# Antibody recognition of a Microbacteriaceae fibronectin type III domain-containing protein

Target sequence: MGLTAETGGGSGEVLLRWTQNPEPDVVSYIVLRATTPGGSLTQIGTVSRLEVTQFQYVPFVDSQATVAYYRVRAVDSAGQEGPKSTEVCGAAPGFSC

Starting antibody Fv, with heavy (HC) and light (LC) variable domains each numbered sequentially: VH: EVQLVQSGAEVKKPGESLKISCKGSGYSFTYYYISWVRQMPGKGLEWMGFIYPDESVTNYAPSFQGQVTISADKSISTAYLQWSSLKASDTAMYYCARQSAGQSGNALDSWGQGTLVTVSS VL: DIQMTQSPSSLSASVGDRVTITCRASQSILSELAWYQQKPGKAPKLLIYAASSLQSGVPSRFSGSGSGTDFTLTISSLQPEDFATYYCQQTFKTPLTFGQGTKVEIK

Folding the sequences together gives this model.
């Protein structure tokens, strides 16, 4: 999966990306955010699996961030949620992890 | 502020080539898919395809595969839609739109002003 | 490919009316549906994303509902500026298909 976070170019932006799951029954991803390390997670969005190769990164932009802690989980065609990724810290412009 | 500015209207003849542009500003250009949407005169919206500029990965709707080329130059935050040989049936308004991946659920949350392409003999 | 069918294709309504537009997907798209408004000569504008989330700057009289295959856009009290064409789009799987549109006209 390989979740990474970078500071974005726009105000409030943290840039997330991960490699798409190779399993054909994965249909979307849930993006989760906490305000503290290991903190309570809030779902901040979902991303449909788009028809790309397994080497294509899935991008996600959090545009309402300062410093945040992210995890991602896959969702299958039956609506079942997979395990959360490892936690990654991201910081918007002007902030630091 | 997020802006998508498209190149100006075009009047062309069948068989001519054309490349229209869409310049994004105010956001992290390479992290958003850019979609192209066709609207024929008096008709609805048709999704043509998108590009993910960071990796130059494209996806086309089946009816547009092989009919157009979508590309980008991330060094100048610009996406392109290109025809090698225009047909009269290519007469339409063409929009670029930023596809948000997350905050707006892959929705097209910012649109260019459109480029009118007229192809007539 | 996922086909999106809007209903009705056009409607006439008066200012103050409650307007409901439906959109049906040919297979489940979970909640990955967007609604757009387009006025003549203008680019489309995002109203609703993720089936029910209101885009910033969009009046609260607009609301979206549904999941799976059946979705609804509601305008609770139609205003003069709401006469436009409305499109749904599934954002679940490429090709990211639009519905055929619903034209809302003044009665």

All structures and binding effects here are computed, not measured, and may be mistaken.

## 1. HC S28N

The HC S28N variant is predicted to perform worse than the baseline, the starting design. In CDR-H1, serine hydrogen-bonds to target E13 and the G9 backbone and rests against L15. Asparagine only grazes G9 and E13, suggesting that this site needs the short reach of a hydroxyl.

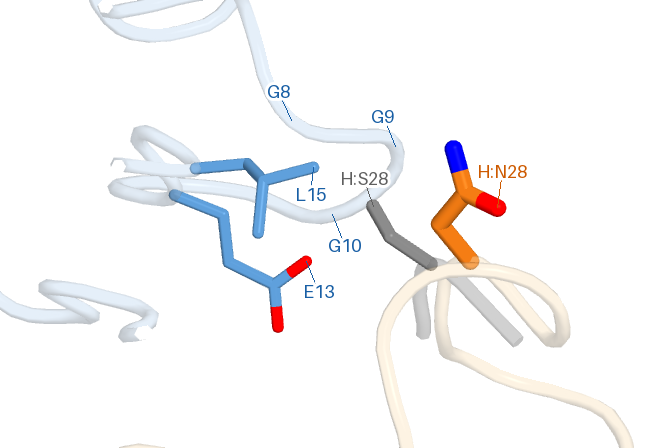
HC S28N near target G9, E13 and L15, with the old side chain gray, the new one orange and target residues blue. Here and below, any dashes link polar atoms that lie close in one sampled model; only those that persist from model to model count as bonds in the text.

## 2. HC D54Y and A101F

Introducing HC D54Y and A101F brings a predicted decline in binding. In CDR-H2, Y54 reduces a salt bridge with target R17 to a hydrogen bond. In CDR-H3, F101 lies against target V47, P59 and F60 but loses alanine's backbone bond to V61. The LC also lets go of target V27 and S48. These losses may outweigh the new packing, though neither replacement can be blamed alone.

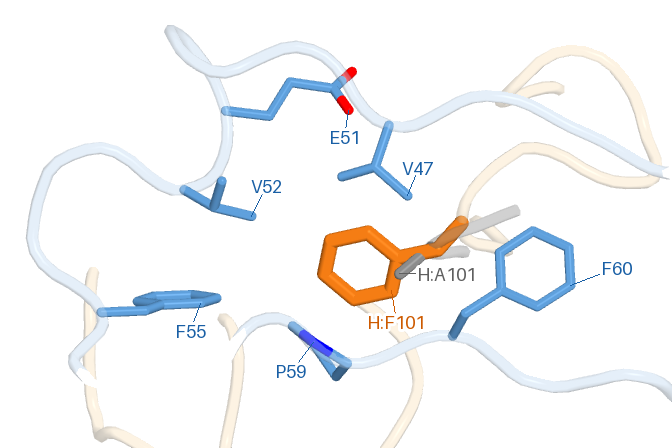
HC A101F among target V47, F55, P59 and F60.

## 3. HC A101G

The HC A101G variant is computed to bind about as well as the baseline. Glycine loses the backbone bond to target V61, while HC N106 takes over from HC Y33 against target L50. Alanine's methyl group apparently contributes little, and the baseline stands.

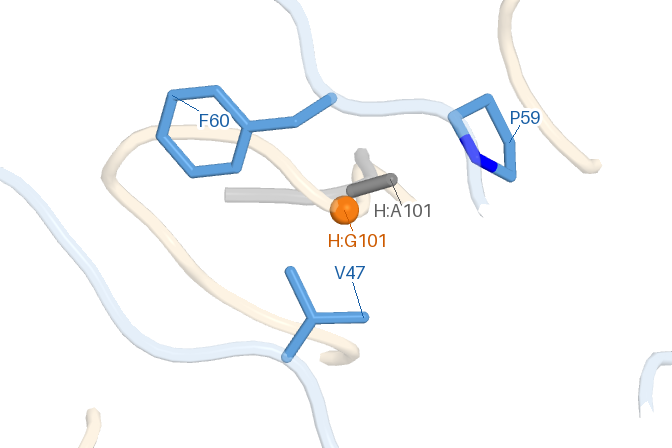
HC A101G beside target V47, P59 and F60.

## 4. HC Y31D and Y32T

With HC Y31D and Y32T, predicted binding falls far below the baseline. These CDR-H1 tyrosines cover target V61, with Y31 also touching target L15 and Y32 hydrogen-bonding to target E13. The variant cannot be placed reliably, so its contacts are unknown. Losing both rings plausibly uncovers a hydrophobic patch.

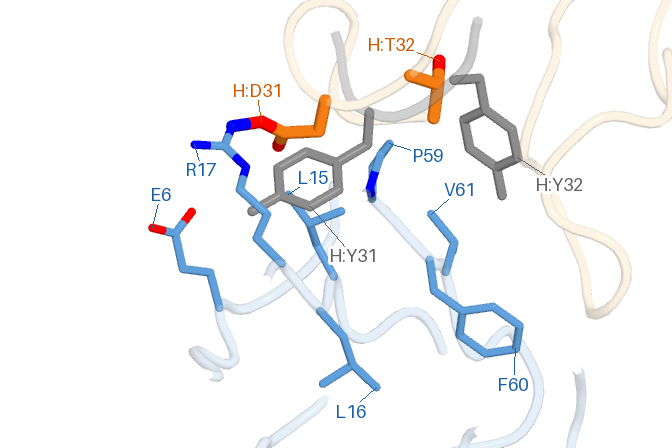
HC Y31D and Y32T near target E6, L15, R17 and V61.

## 5. HC G102L and Q103H

The HC G102L and Q103H variant performs far worse than the baseline in prediction. In the baseline's CDR-H3, G102 skims target G45, T46 and F60, and Q103 hydrogen-bonds to target D62. No dependable bound arrangement emerges for the variant. Crowding by leucine or loss of the glutamine bond could be responsible.

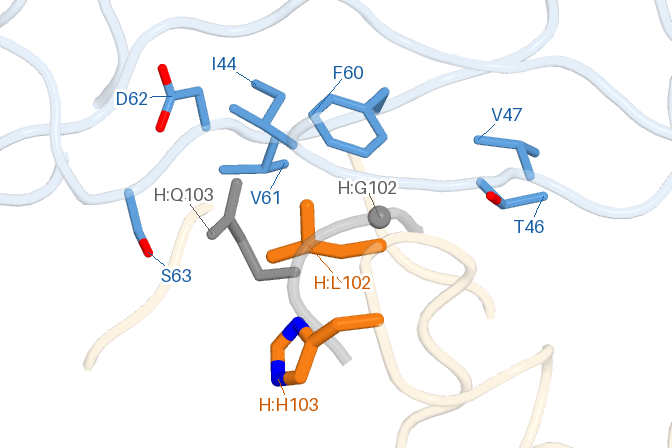
HC G102L and Q103H near target T46, F60 and D62.

## 6. HC Y33I and Q103N

Introducing HC Y33I and Q103N improves predicted binding, and this variant becomes the baseline. In CDR-H1, I33 meets target F55, whereas tyrosine lay against L50 and P59. The shorter amide of HC N103 exchanges target D62 for hydrogen bonds with S63 and the backbones of I44 and S63.

HC E55 and V57 gain contacts with target Q56 and Q54, respectively, while HC F50 leaves target L50 and LC T91 releases target S48. The smaller side chains may let the interface settle better, but their contributions cannot be separated.

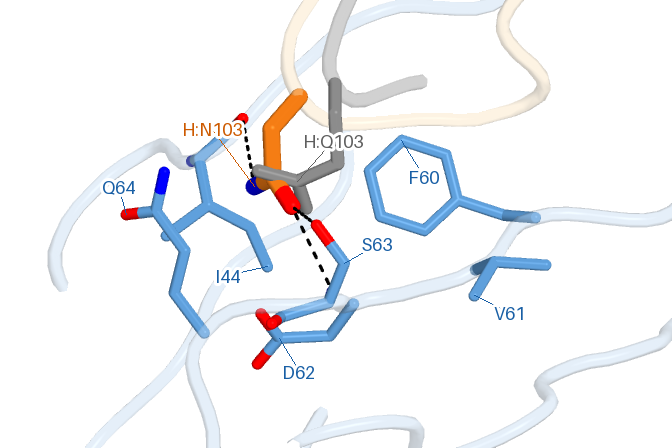
HC Q103N beside target I44, D62 and S63.

## 7. HC G102I

The HC G102I variant is a weaker predicted binder than the baseline. Isoleucine presses against target F60, which glycine only brushed. However, hydrogen bonds vanish between HC Q99 and target E51, HC A101 and target V61, and HC N103 and the target S63 backbone. A branched side chain probably distorts CDR-H3, costing more than its packing returns.

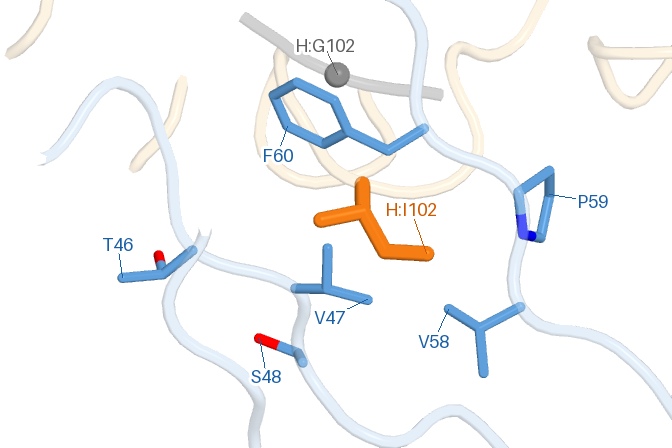
HC G102I near target T46, V47 and F60, with the old binder superimposed on the new pose.

## 8. HC D54Y and A101Y

With HC D54Y and A101Y, the binder likely ranks above the baseline, and both replacements carry forward. Y54 gives up the salt bridge to target R17 but hydrogen-bonds to E6 and R17 and lies against both, as well as L15. HC Y101 nestles among target V47, E51, V52, F55 and P59 while keeping the backbone bond to V61. HC Y31 shifts from target R17 and P59 toward E6 and T7.

Tyrosine's ring and hydroxyl seem suited to these mixed polar and nonpolar surfaces. Variant 2 also contains HC D54Y, but differs at HC 33, 101 and 103, so the reversal cannot be credited to the hydroxyl at 101 alone.

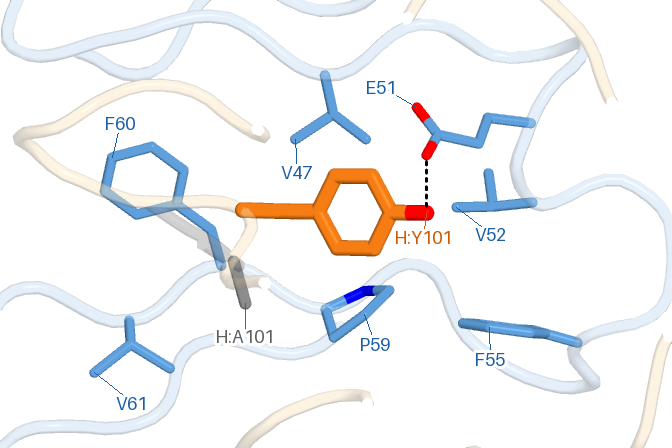
HC A101Y among target V47, E51, V52, F55, P59 and V61.

## 9. HC Y27G and E55P

The HC Y27G and E55P variant is predicted to perform far worse than the baseline. In CDR-H1, neither tyrosine nor glycine makes much contact at position 27. In CDR-H2, E55 forms a salt bridge with target R17 and hydrogen bonds to the Q56 and Y57 backbones, whereas proline merely leans on Y57. The binder shifts, and HC S28, Y31 and Y54 lose hydrogen bonds. Glutamate's lost bonds are a plausible cause, although either replacement could also reshape its loop.

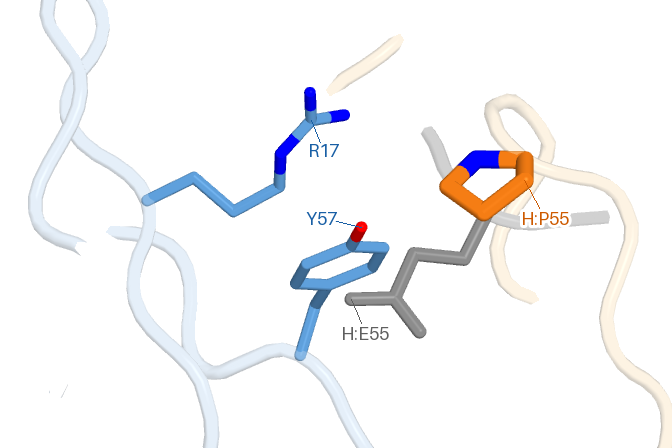
HC E55P near target R17 and Y57, with the old binder superimposed on the new pose.

## 10. HC Y32A

Introducing HC Y32A causes a steep decline in predicted binding, with no trustworthy placement on the target. Alanine is too short to reproduce tyrosine's packing against target V61 and has no hydroxyl for E13. Losing this tyrosine could be enough to explain variant 4 as well.

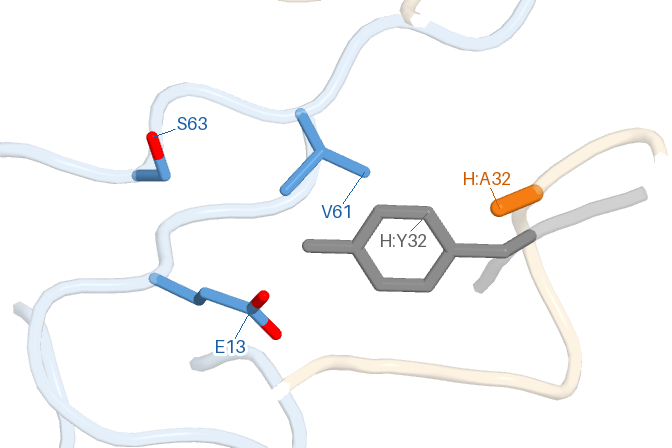
HC Y32A near target E13, V61 and S63.

## 11. HC V57L and G102L

The HC V57L and G102L variant is a far weaker predicted binder than the baseline. In CDR-H2, valine sits against target Q54 and F55, while HC G102 lies lightly over target F60 and V61. The new contacts cannot be determined with confidence. L57 may share the blame, but every variant that enlarges HC 102 fares worse, suggesting a need for glycine's size or flexibility.

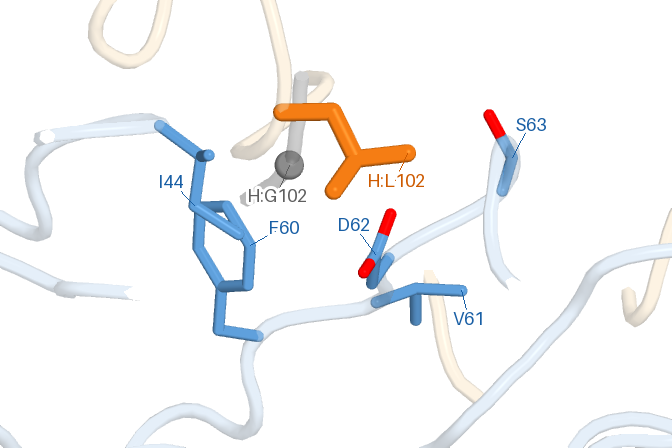
HC G102L near target F60, V61 and D62.

## 12. HC F50L and Y52R

With HC F50L and Y52R, predicted binding drops far below the baseline. Both original CDR-H2 rings contact target F55, and Y52 also meets P59. Neither new side chain holds a stable contact, and HC Y31 loses target E6 and T7. This hydrophobic patch appears to favor aromatic partners.

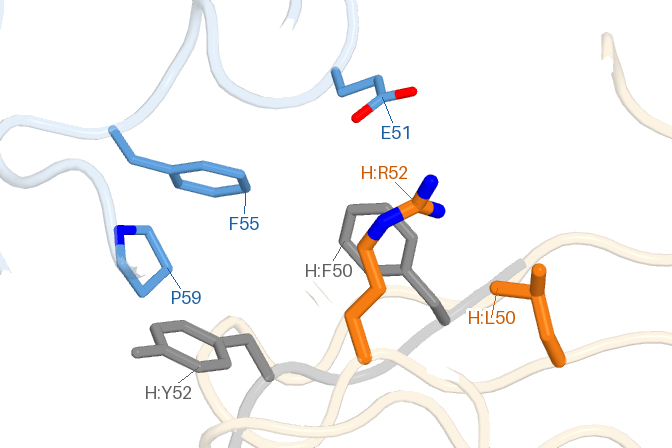
HC F50L and Y52R near target E51, F55 and P59.

## 13. HC Y52I

The HC Y52I variant performs far worse than the baseline in prediction. Isoleucine keeps target F55 but misses P59, and HC Y31 loses contacts with target E6, T7 and G8. Hydrophobicity alone appears insufficient: the broad ring may help position neighboring CDR-H1.

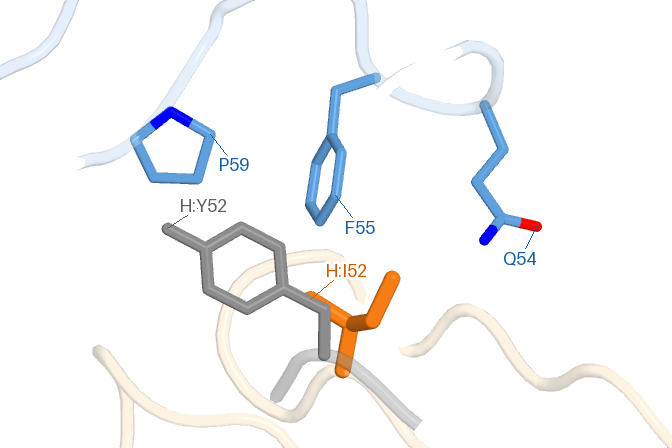
HC Y52I near target Q54, F55 and P59.

## 14. HC Y52R

Introducing HC Y52R alone sharply lowers predicted binding. Arginine reaches both target F55 and P59, as tyrosine does, yet HC Y31 again loses target E6 and T7. A flexible, charged chain seems unable to give the support of a rigid ring, even when it touches the same residues.

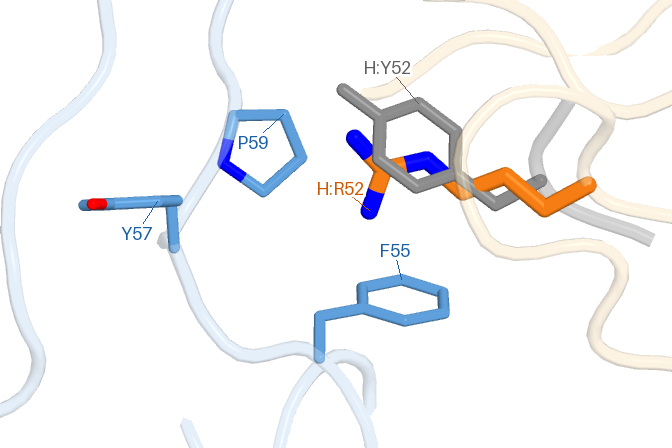
HC Y52R near target F55, Y57 and P59.

## 15. LC E32F

The LC E32F variant is a stronger predicted binder and becomes the baseline. In CDR-L1, glutamate by now scarcely reaches target T46. Phenylalanine spreads over target S28, T46, V47 and S48, and LC F92 gains contact with target V27. The ring probably buries this uncharged strand surface better than a carboxylate can.

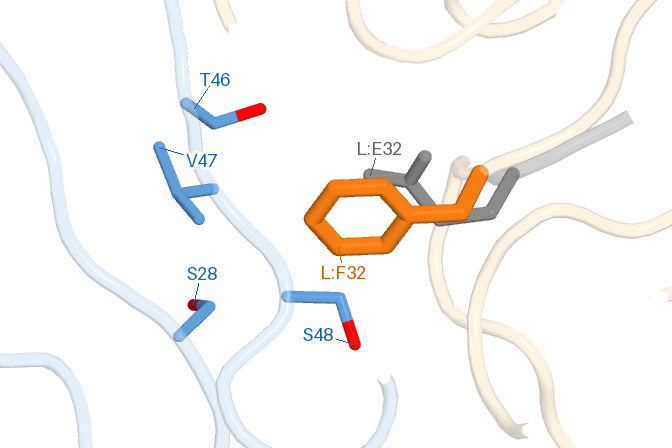
LC E32F beside target S28, T46, V47 and S48.

## 16. HC T58K

With HC T58K, predicted binding stays about level with the baseline, which is retained. In CDR-H2, the threonine backbone hydrogen-bonds to target Q54, whereas lysine makes only glancing contact. That bond appears to matter little.

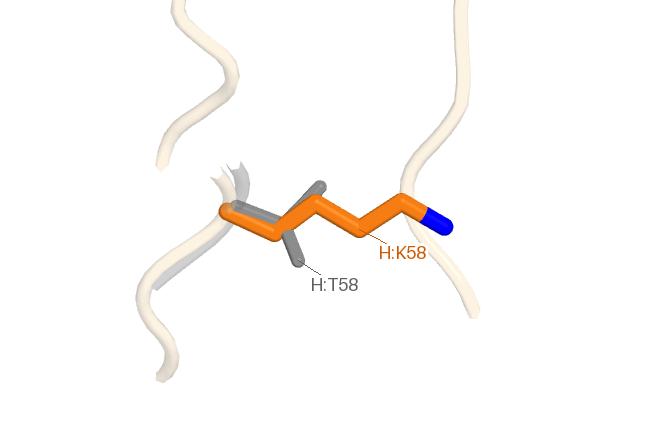
HC T58K, with no target residue close enough to be drawn.

## The resulting antibody

The best design is variant 15, which combines HC Y33I, D54Y, A101Y and Q103N with LC E32F. It is predicted to bind far better than the starting antibody, with a confidently modelled interface.

Final sequence: VH: EVQLVQSGAEVKKPGESLKISCKGSGYSFTYYIISWVRQMPGKGLEWMGFIYPYESVTNYAPSFQGQVTISADKSISTAYLQWSSLKASDTAMYYCARQSYGNSGNALDSWGQGTLVTVSS VL: DIQMTQSPSSLSASVGDRVTITCRASQSILSFLAWYQQKPGKAPKLLIYAASSLQSGVPSRFSGSGSGTDFTLTISSLQPEDFATYYCQQTFKTPLTFGQGTKVEIK

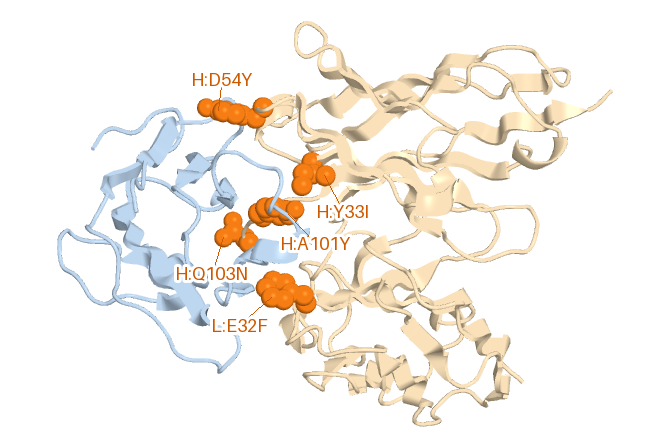
The final complex, with the target pale blue, the binder pale orange and side chains that differ from the start as orange spheres.

## What the target asks of a binder

The predictions favor aromatic rings over the target's exposed hydrophobic patches. The clearest cases are HC Y32 at target V61 and E13, HC Y52 at target F55 and P59, and LC F32 over target T46 to S48. HC Y54 and Y101 are favored as a pair, alongside HC I33 and N103. HC Y31 and F50 add to the aromatic surface, though neither is tested alone.

Around the rings, the modelled interface relies on well-placed polar groups: HC S28 at target G9 and E13, HC E55 at target R17, and HC N103 at target D62 and S63. Glycine is preferred at HC 102.

The predictions argue against enlarging HC 102, lengthening HC S28, removing the rings at HC 32 or 52, and pairing HC Y27G with E55P. Added bulk tends to be favored where it covers target surface while leaving the neighboring backbone hydrogen bonds largely intact.